# A helical minibinder against an anti-sigma factor antagonist

The starting design was an 81-residue minibinder that laid its first two helices against an anti-sigma factor antagonist from Lentzea guizhouensis. All structures and outcomes described here were computed, and none was measured in an experiment.

Target sequence: MSMHNSTGSVFAPTLFQDEIAIVTVKGEIDTVADEILLAEAVDVLTRPPAGLVIDLQAVTFFGSSGINFLVAVRHQAQSRGVPFAVVAAQNAVVRPLQLTCVDRIIAPYPSLSDALAAVRATGSPPAQRKQLTRPAASATPSE

Starting binder: DYEELLYLFRLFFANFKSVIRQLKKNGDKDSEKIVTKGFKEFFKEFLEDLGDDGPDFLPDDFAGMDPEDLEEYFDRFFRRL

This is the structural model for those sequences.
């Protein structure tokens, strides 16, 4: 594990599955953590990946900083044409998203597999990225 | 009761302002519209919960109000309370 969490921010190294970046966040998202997490997400997006999933299943506190983080990451992903999804099932994340109406623009998926499927479906039609060779999308949802 | 409803709506309005401020900073007008629509739907439900007094608070051009109009209106609304 290389050093990249010197301020007490809680996240795991970014993993890739089928060119989809998975950024896992653990613990609390406060003001310092949201800046560090956003910088990590932006760095990942410059590659770019075929999609970005923010996995919040291990987050224990999610307030206004977490909301701001998600809105900012979504904006950065959209500006680069990268499909974006969030994983959360616990009230600590789902309830704040509902109480801010942010769930209407960022609806969390209950599992990582659901989020990955959603990102794959969104990314299928835009064709391959330049200089990218990625596996053909295996599914296009009929709906 | 009435006081609890006003408290809950005041919190909801504060959250709405915060999210809209962030979306404007991002230049994300489409998301502003979606979140603003959600807020307007919530306010209409809030008015129904107020009963007979509720319709008196609905602005004539509510459906067309942008977030700035809504912020100005609800800042005045809470001053009257």
């Amino acid at each position: 594990m290389s050093m990249h969490n010197s301020t007490g921010s809680v996240f795991a190294p970014t993993l890739f599955q089928d060119e989809i970046a998975i950024v896992t966040v653990k613990g609390e998202i406060d003001t310092v953590a949201d800046e560090i997490l956003l910088a990590e997400a932006v760095d990942v997006l410059t590659r770019p990946p075929a999609g970005l999933v923010i996995d919040l299943q291990a987050v224990t506190f999610f307030g206004s900083s977490g909301i701001n983080f998600l809105v900012a990451v979504r904006h950065q992903a959209q500006s680069r044409g990268v499909p974006f999804a969030v994983v959360a099932a616990q009230n600590a994340v789902v309830r704040p998203l509902q109480l801010t109406c942010v769930d209407r623009i960022i609806a969390p998926y209950p599992s990582l597999s659901d989020a990955l499927a959603a990102v794959r479906a969104t990314g299928s039609p835009p064709a391959q990225r330049k200089q990218l060779t990625r596996p053909a999308a295996s599914a296009t949802p009929s709906e | 009761d009435y006081e609890e409803l006003l408290y809950l709506f005041r919190l909801f309005f504060a959250n709405f302002k915060s999210v809209i401020r962030q979306l404007k900073k991002n230049g994300d007008k489409d998301s502003e519209k979606i979140v603003t629509k959600g807020f307007k739907e919530f306010f209409k439900e809030f008015l129904e919960d107020l009963g007979d007094d509720g319709p008196d608070f609905l602005p004539d051009d509510f459906a067309g109000m942008d977030p700035e109009d809504l912020e100005e209106y609800f800042d005045r609304f809470f001053r009257r309370l």

Binder helix 1 ran from the target's L99 and T100, past V102 and I105, to V71 and H75. D28, in the following loop, formed a salt bridge with target R74. Helix 2 returned along target I105, and its E41 paired with target R104. Each mutant was built from the best design so far, called the reference, and compared with it. All mutations were in the binder.

## The loop end of helix 1

E3->R/N26->Q improved the modelled interface and became the reference. Q26, one methylene longer than asparagine, still lay against target H75 but also hydrogen-bonded to the backbone of V71. Binder Q22 gained hydrogen bonds to target N68 and the A72 backbone. Position 3 made no lasting contact, so Q26 was the likelier cause.

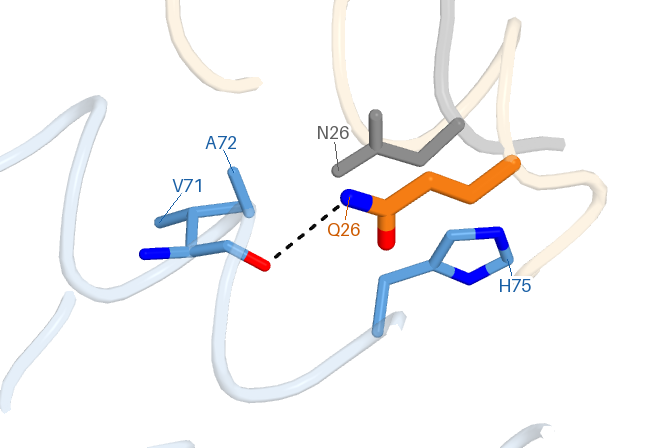
N26->Q beside target V71, A72 and H75, with the old side chain gray, the new one orange and target residues blue. The close-ups each come from a single predicted structure, whose polar contacts are dashed; the text follows the consensus of the predictions, so the two can differ.

Q22->I/D28->E gave a predicted loss. E28 kept the salt bridge to target R74 and added a hydrogen bond to H75. Isoleucine, however, could only rest against target N68 and V71, and the loss of glutamine's hydrogen bonds may have outweighed that addition.

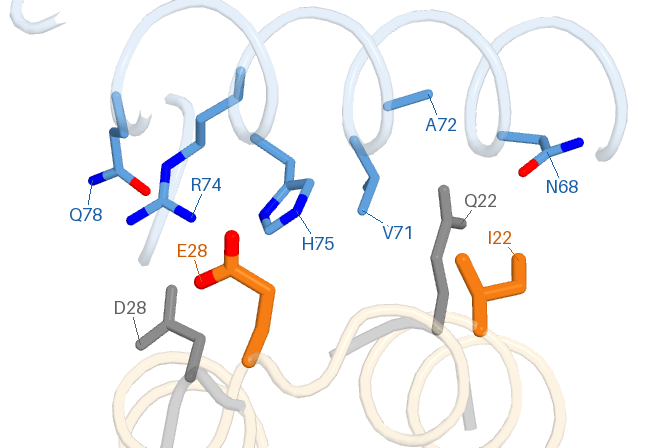
Q22->I/D28->E with target N68, V71, A72, R74 and H75.

With Q26->F/D28->Y/V35->I, the modelled interface deteriorated sharply. The binder could not be placed reliably, so its new contacts were unknown. Removing both the amide that bonded to target V71 and the charge that paired with R74 was a plausible cause.

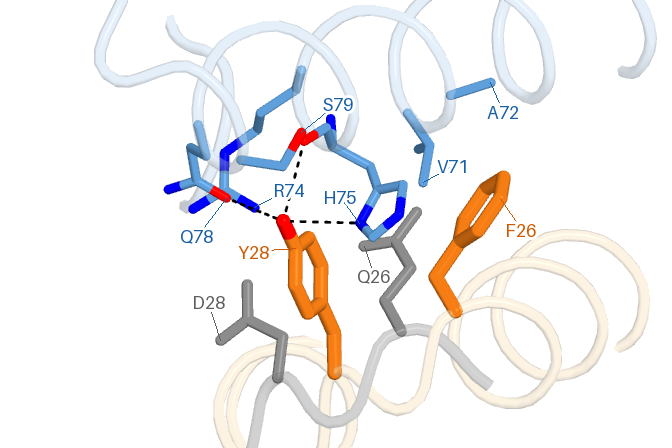
Q26->F and D28->Y near target V71, R74 and H75.

## The surface around target T100 and R104

I34->E/V35->F/E41->K was expected to hurt badly. E34 formed a salt bridge with target R104, but K41 replaced the existing one with a like charge that scarcely reached it. Bulky F35 met target C101 and V102 instead of I105, and binder V19 lost V102, suggesting disturbed packing.

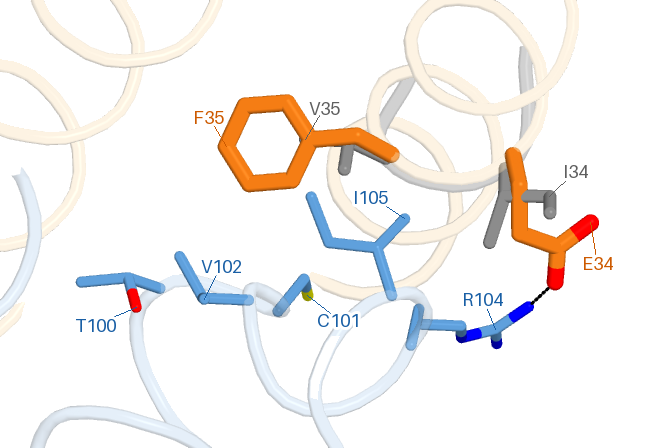
I34->E and V35->F beside target C101, V102, R104 and I105.

A predicted loss followed N15->A/V19->T/E41->D. D41 preserved the salt bridge to target R104, while A15 and T19 only grazed the surface around T100 and V102. Looser packing, or a hydroxyl among nonpolar side chains, may have been responsible.

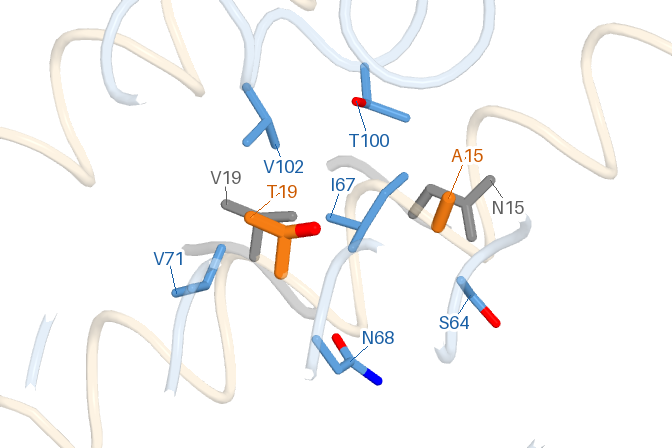
N15->A and V19->T near target S64, I67, T100 and V102.

The modelled interface improved with F12->T/N15->M/F42->R, which was carried forward. T12 gave up most of phenylalanine's contact with target L99 and T100, and M15 kept the contact with T100. Whereas F42 had made no lasting contact, R42 hydrogen-bonded to the target backbone at Q98 and L99, despite the like charge of R104 nearby. Binder S18 also bonded to target N68. No single mutation could be credited.

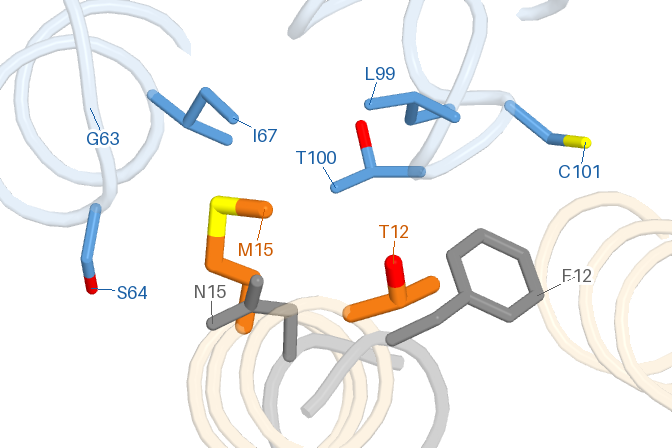
F12->T and N15->M near target I67, L99 and T100.

Y2->R/A63->D/Y73->G left the modelled interface essentially unchanged and was not kept. None of these positions had a lasting target contact before or after.

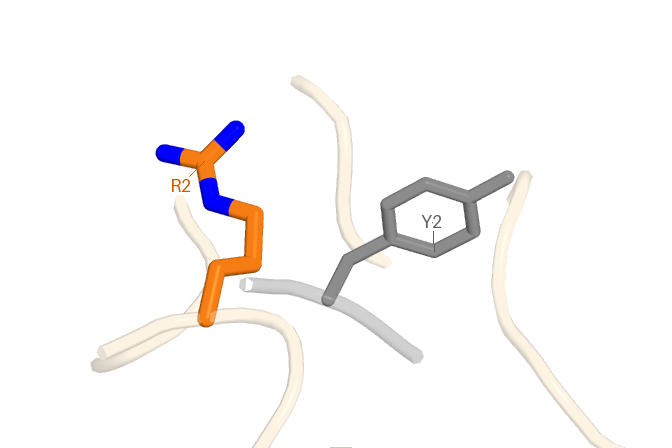
Y2->R, with no target residue close enough to draw.

G38->Q/R42->Y produced a large predicted loss. Y42 lacked arginine's hydrogen bonds to the target backbone. Q38 pressed against target C101 and R104 where glycine had hardly reached, and binder E41 lost its salt bridge. A side chain at 38 may have crowded this close approach.

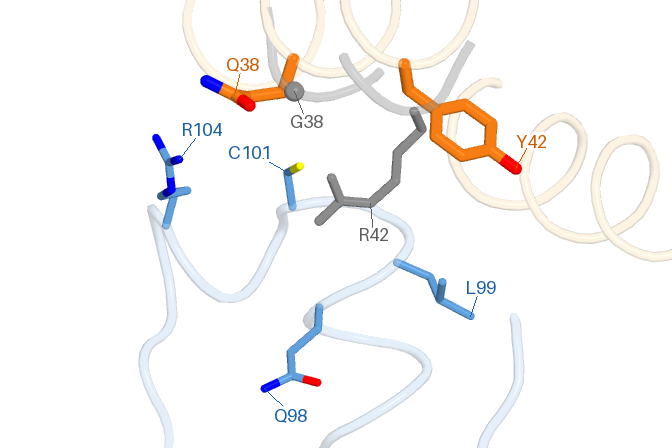
G38->Q/R42->Y with target Q98, L99, C101 and R104.

## The central patch and its polar border

V19->L/S31->F was expected neither to help nor to hurt, and the reference stood. L19 lay against target I67 and V102. F31 traded serine's hydrogen bond to target R74 for broad contact from V71 to I106. Binder Q22 and L23 lost contacts with target V71 and I105, respectively, perhaps cancelling any benefit.

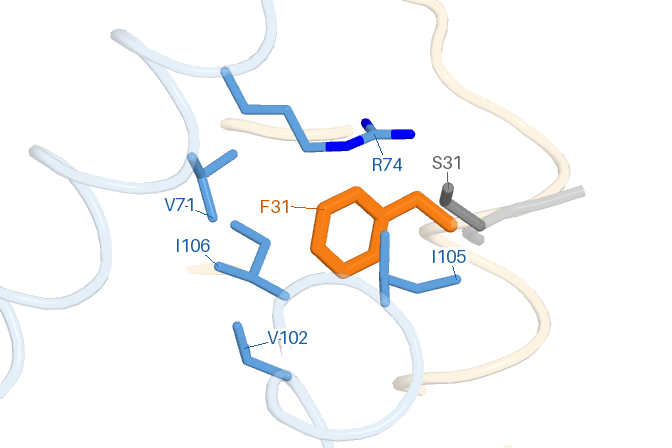
S31->F among target V71, R74, V102, I105 and I106.

V19->E/L23->H/E41->I brought a severe predicted loss, with no dependable placement of the binder. It put polar groups where binder V19 and L23 had covered target V71, V102 and I105, and removed the acid that paired with R104. Either could have been costly.

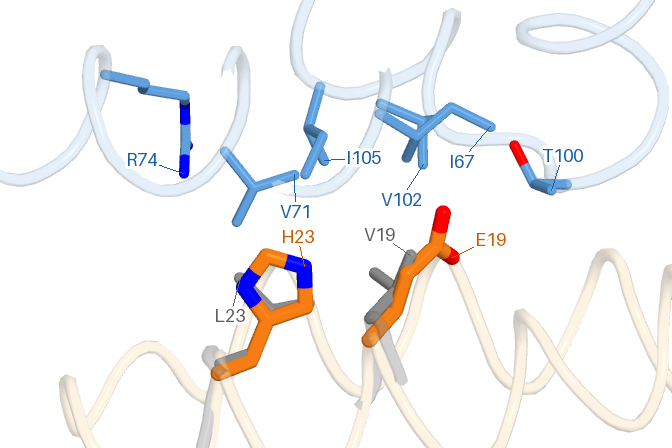
V19->E and L23->H, laid onto the earlier design's pose, near target I67, V71, V102 and I105.

Q26->S/G38->Q/R42->Q was also expected to hurt greatly, and again the binding position was uncertain. Serine was probably too short to reach the target's V71 backbone, and glutamine once more filled the space left by binder G38.

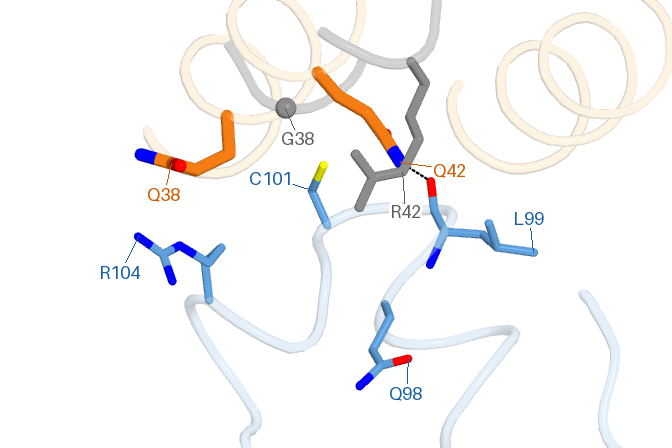
G38->Q and R42->Q near target Q98, L99, C101 and R104.

M15->S/R42->Q made no appreciable difference to the modelled interface and was set aside. S15 only brushed target S64 and T100. Q42 kept a hydrogen bond to the target's Q98 backbone and lay against L99 and C101. This tolerance pointed to positions 26 or 38 as the source of the preceding loss.

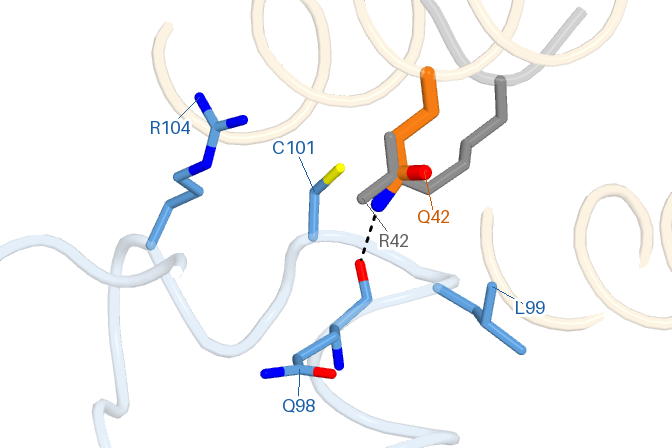
R42->Q beside target Q98, L99, C101 and R104.

The modelled interface deteriorated with S18->N/Q22->G. N18 hydrogen-bonded to target S64, but G22 lost glutamine's bonds to N68 and A72 and its contact with V71. Binder Q26 also lost its bond to the target's V71 backbone. Glycine may additionally have loosened the helix.

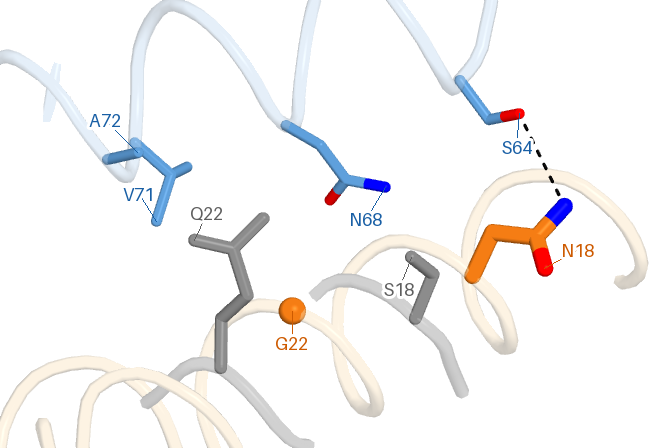
S18->N/Q22->G with target S64, N68, V71 and A72.

For M15->Y/D28->Y, the predicted loss was large. Y15 spread over target G63, S64, I67 and T100, and Y28 lay against V71 and H75. The added contact evidently did not compensate, possibly because the salt bridge to target R74 was gone.

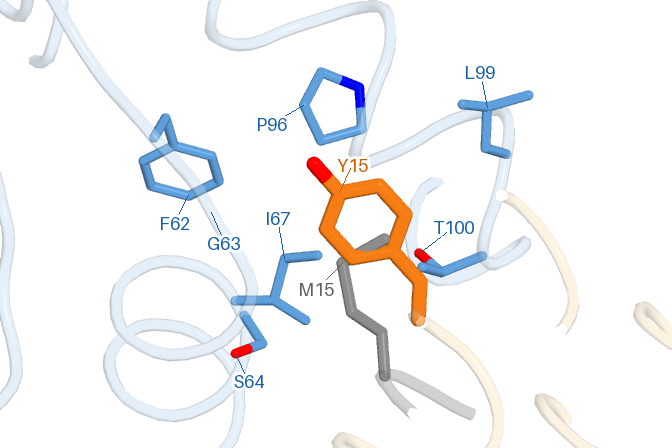
M15->Y near target G63, S64, I67 and T100.

Q22->Y/S31->D was expected to hurt. Y22 covered target N68, V71 and A72 without glutamine's hydrogen bonds. D31 formed a salt bridge to target R74, but binder D28 lost its own, so the new acid merely replaced the old partner.

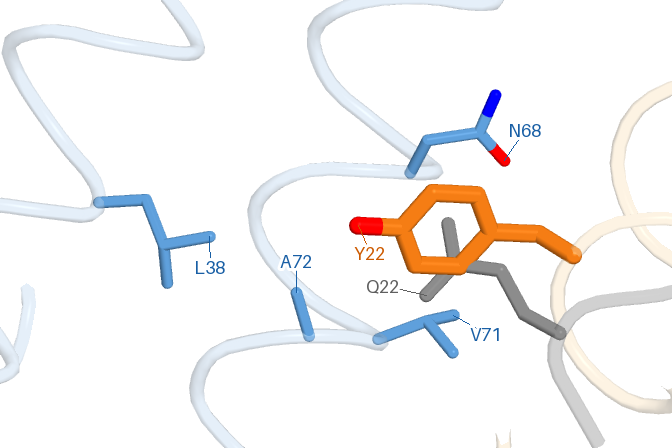
Q22->Y beside target N68, V71 and A72.

## Outlying positions and the helix faces

P55->H/G64->R yielded a predicted gain and became the reference. Neither loop position contacted the target steadily, before or after. Binder M15 newly reached target L99, but the contacts did not clearly explain the gain.

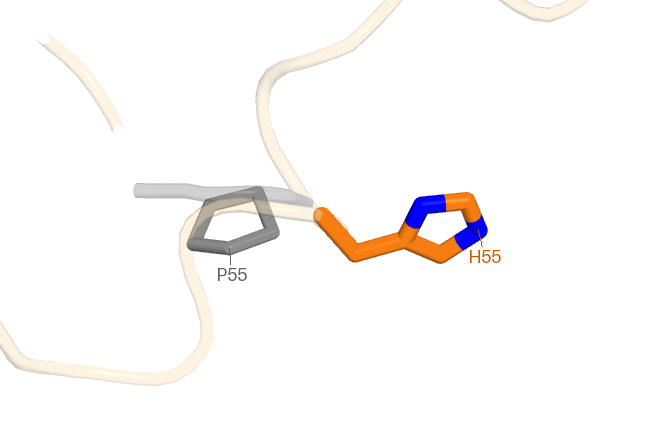
P55->H, with no target residue near enough to draw.

L11->A/V19->A/A63->D gave neither a predicted gain nor a loss and was dropped. Positions 11 and 63 had no lasting target contact, and A19 only skimmed target I67, V71 and V102. Binder M15 shifted from target L99 to P96, and S18 from N68 to the S64 backbone, suggesting a compensating adjustment.

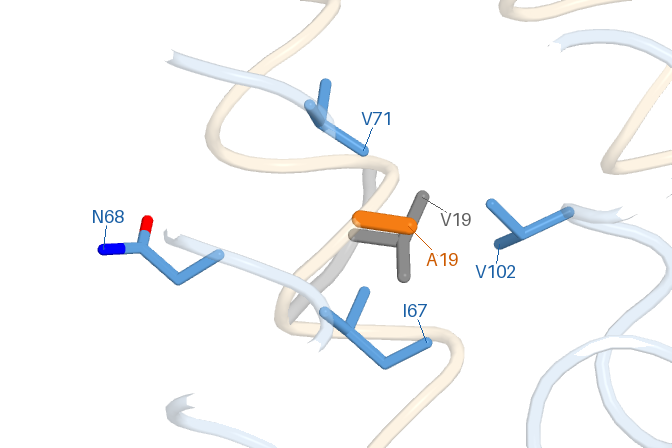
V19->A facing target I67, N68, V71 and V102.

With D1->S/V19->A, the modelled interface again held level, and the reference stayed. Position 1 made no lasting contact, while binder M15 and S18 shifted much as before. Close packing by V19 therefore seemed dispensable in this background.

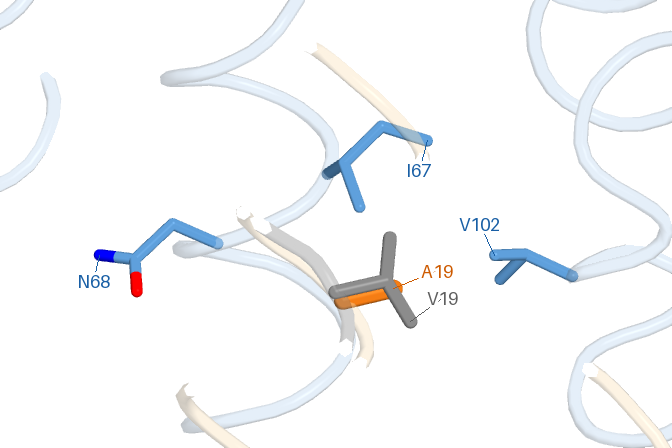
V19->A near target I67, N68 and V102.

Q22->F/G38->A made the modelled interface deteriorate markedly. Q22 had by now retained only its contact with target V71; F22 extended this to N68 and A72, but binder S18 and Q26 lost their hydrogen bonds to N68 and V71. A38 pressed against target C101 and R104, where even a methyl group may have been too much.

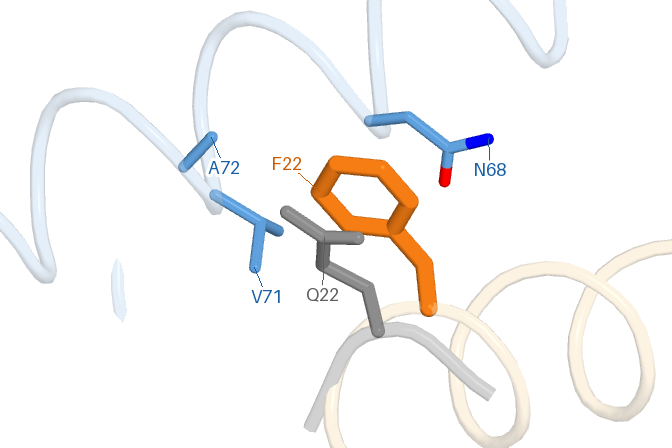
Q22->F beside target N68, V71 and A72.

## What the target wants from a binder

The best design combined E3->R/N26->Q, F12->T/N15->M/F42->R and P55->H/G64->R. Its interface was confidently predicted and much improved over the start.

Final binder: DYRELLYLFRLTFAMFKSVIRQLKKQGDKDSEKIVTKGFKERFKEFLEDLGDDGHDFLPDDFARMDPEDLEEYFDRFFRRL

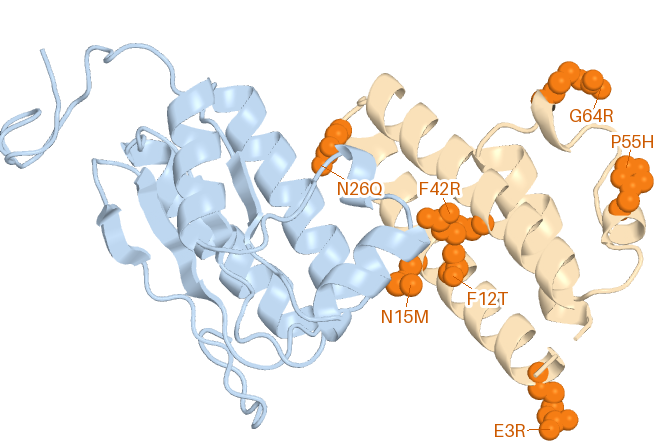
The final complex, with the target pale blue, the binder pale orange and side chains that differ from the start as orange spheres.

The predictions favored a nonpolar center, with binder V19, L23 and I34 covering target I67, V71, V102 and I105. Position 19 accepted alanine or leucine, whereas mutants with threonine or glutamate there fared worse. Binder L8 and M15 covered target L99, although serine was tolerated at 15.

Around that center, the predictions favored well-placed polar groups: glutamine at binder positions 22 and 26 beside target N68 and V71, acids at 28 and 41 facing target R74 and R104, and arginine or glutamine at 42 bonding to the target's Q98 backbone. Binder S18 and S31 supplied further hydrogen bonds, though neither appeared essential.

Every mutant that replaced binder Q22, enlarged G38, or removed the acid at 28 or 41 gave a predicted loss. Those mutations always came with others, so individual blame remained an inference. Still, the predictions favored keeping glycine opposite target C101 and R104, and avoiding aromatic rings in place of the polar residues at 22, 26 and 28.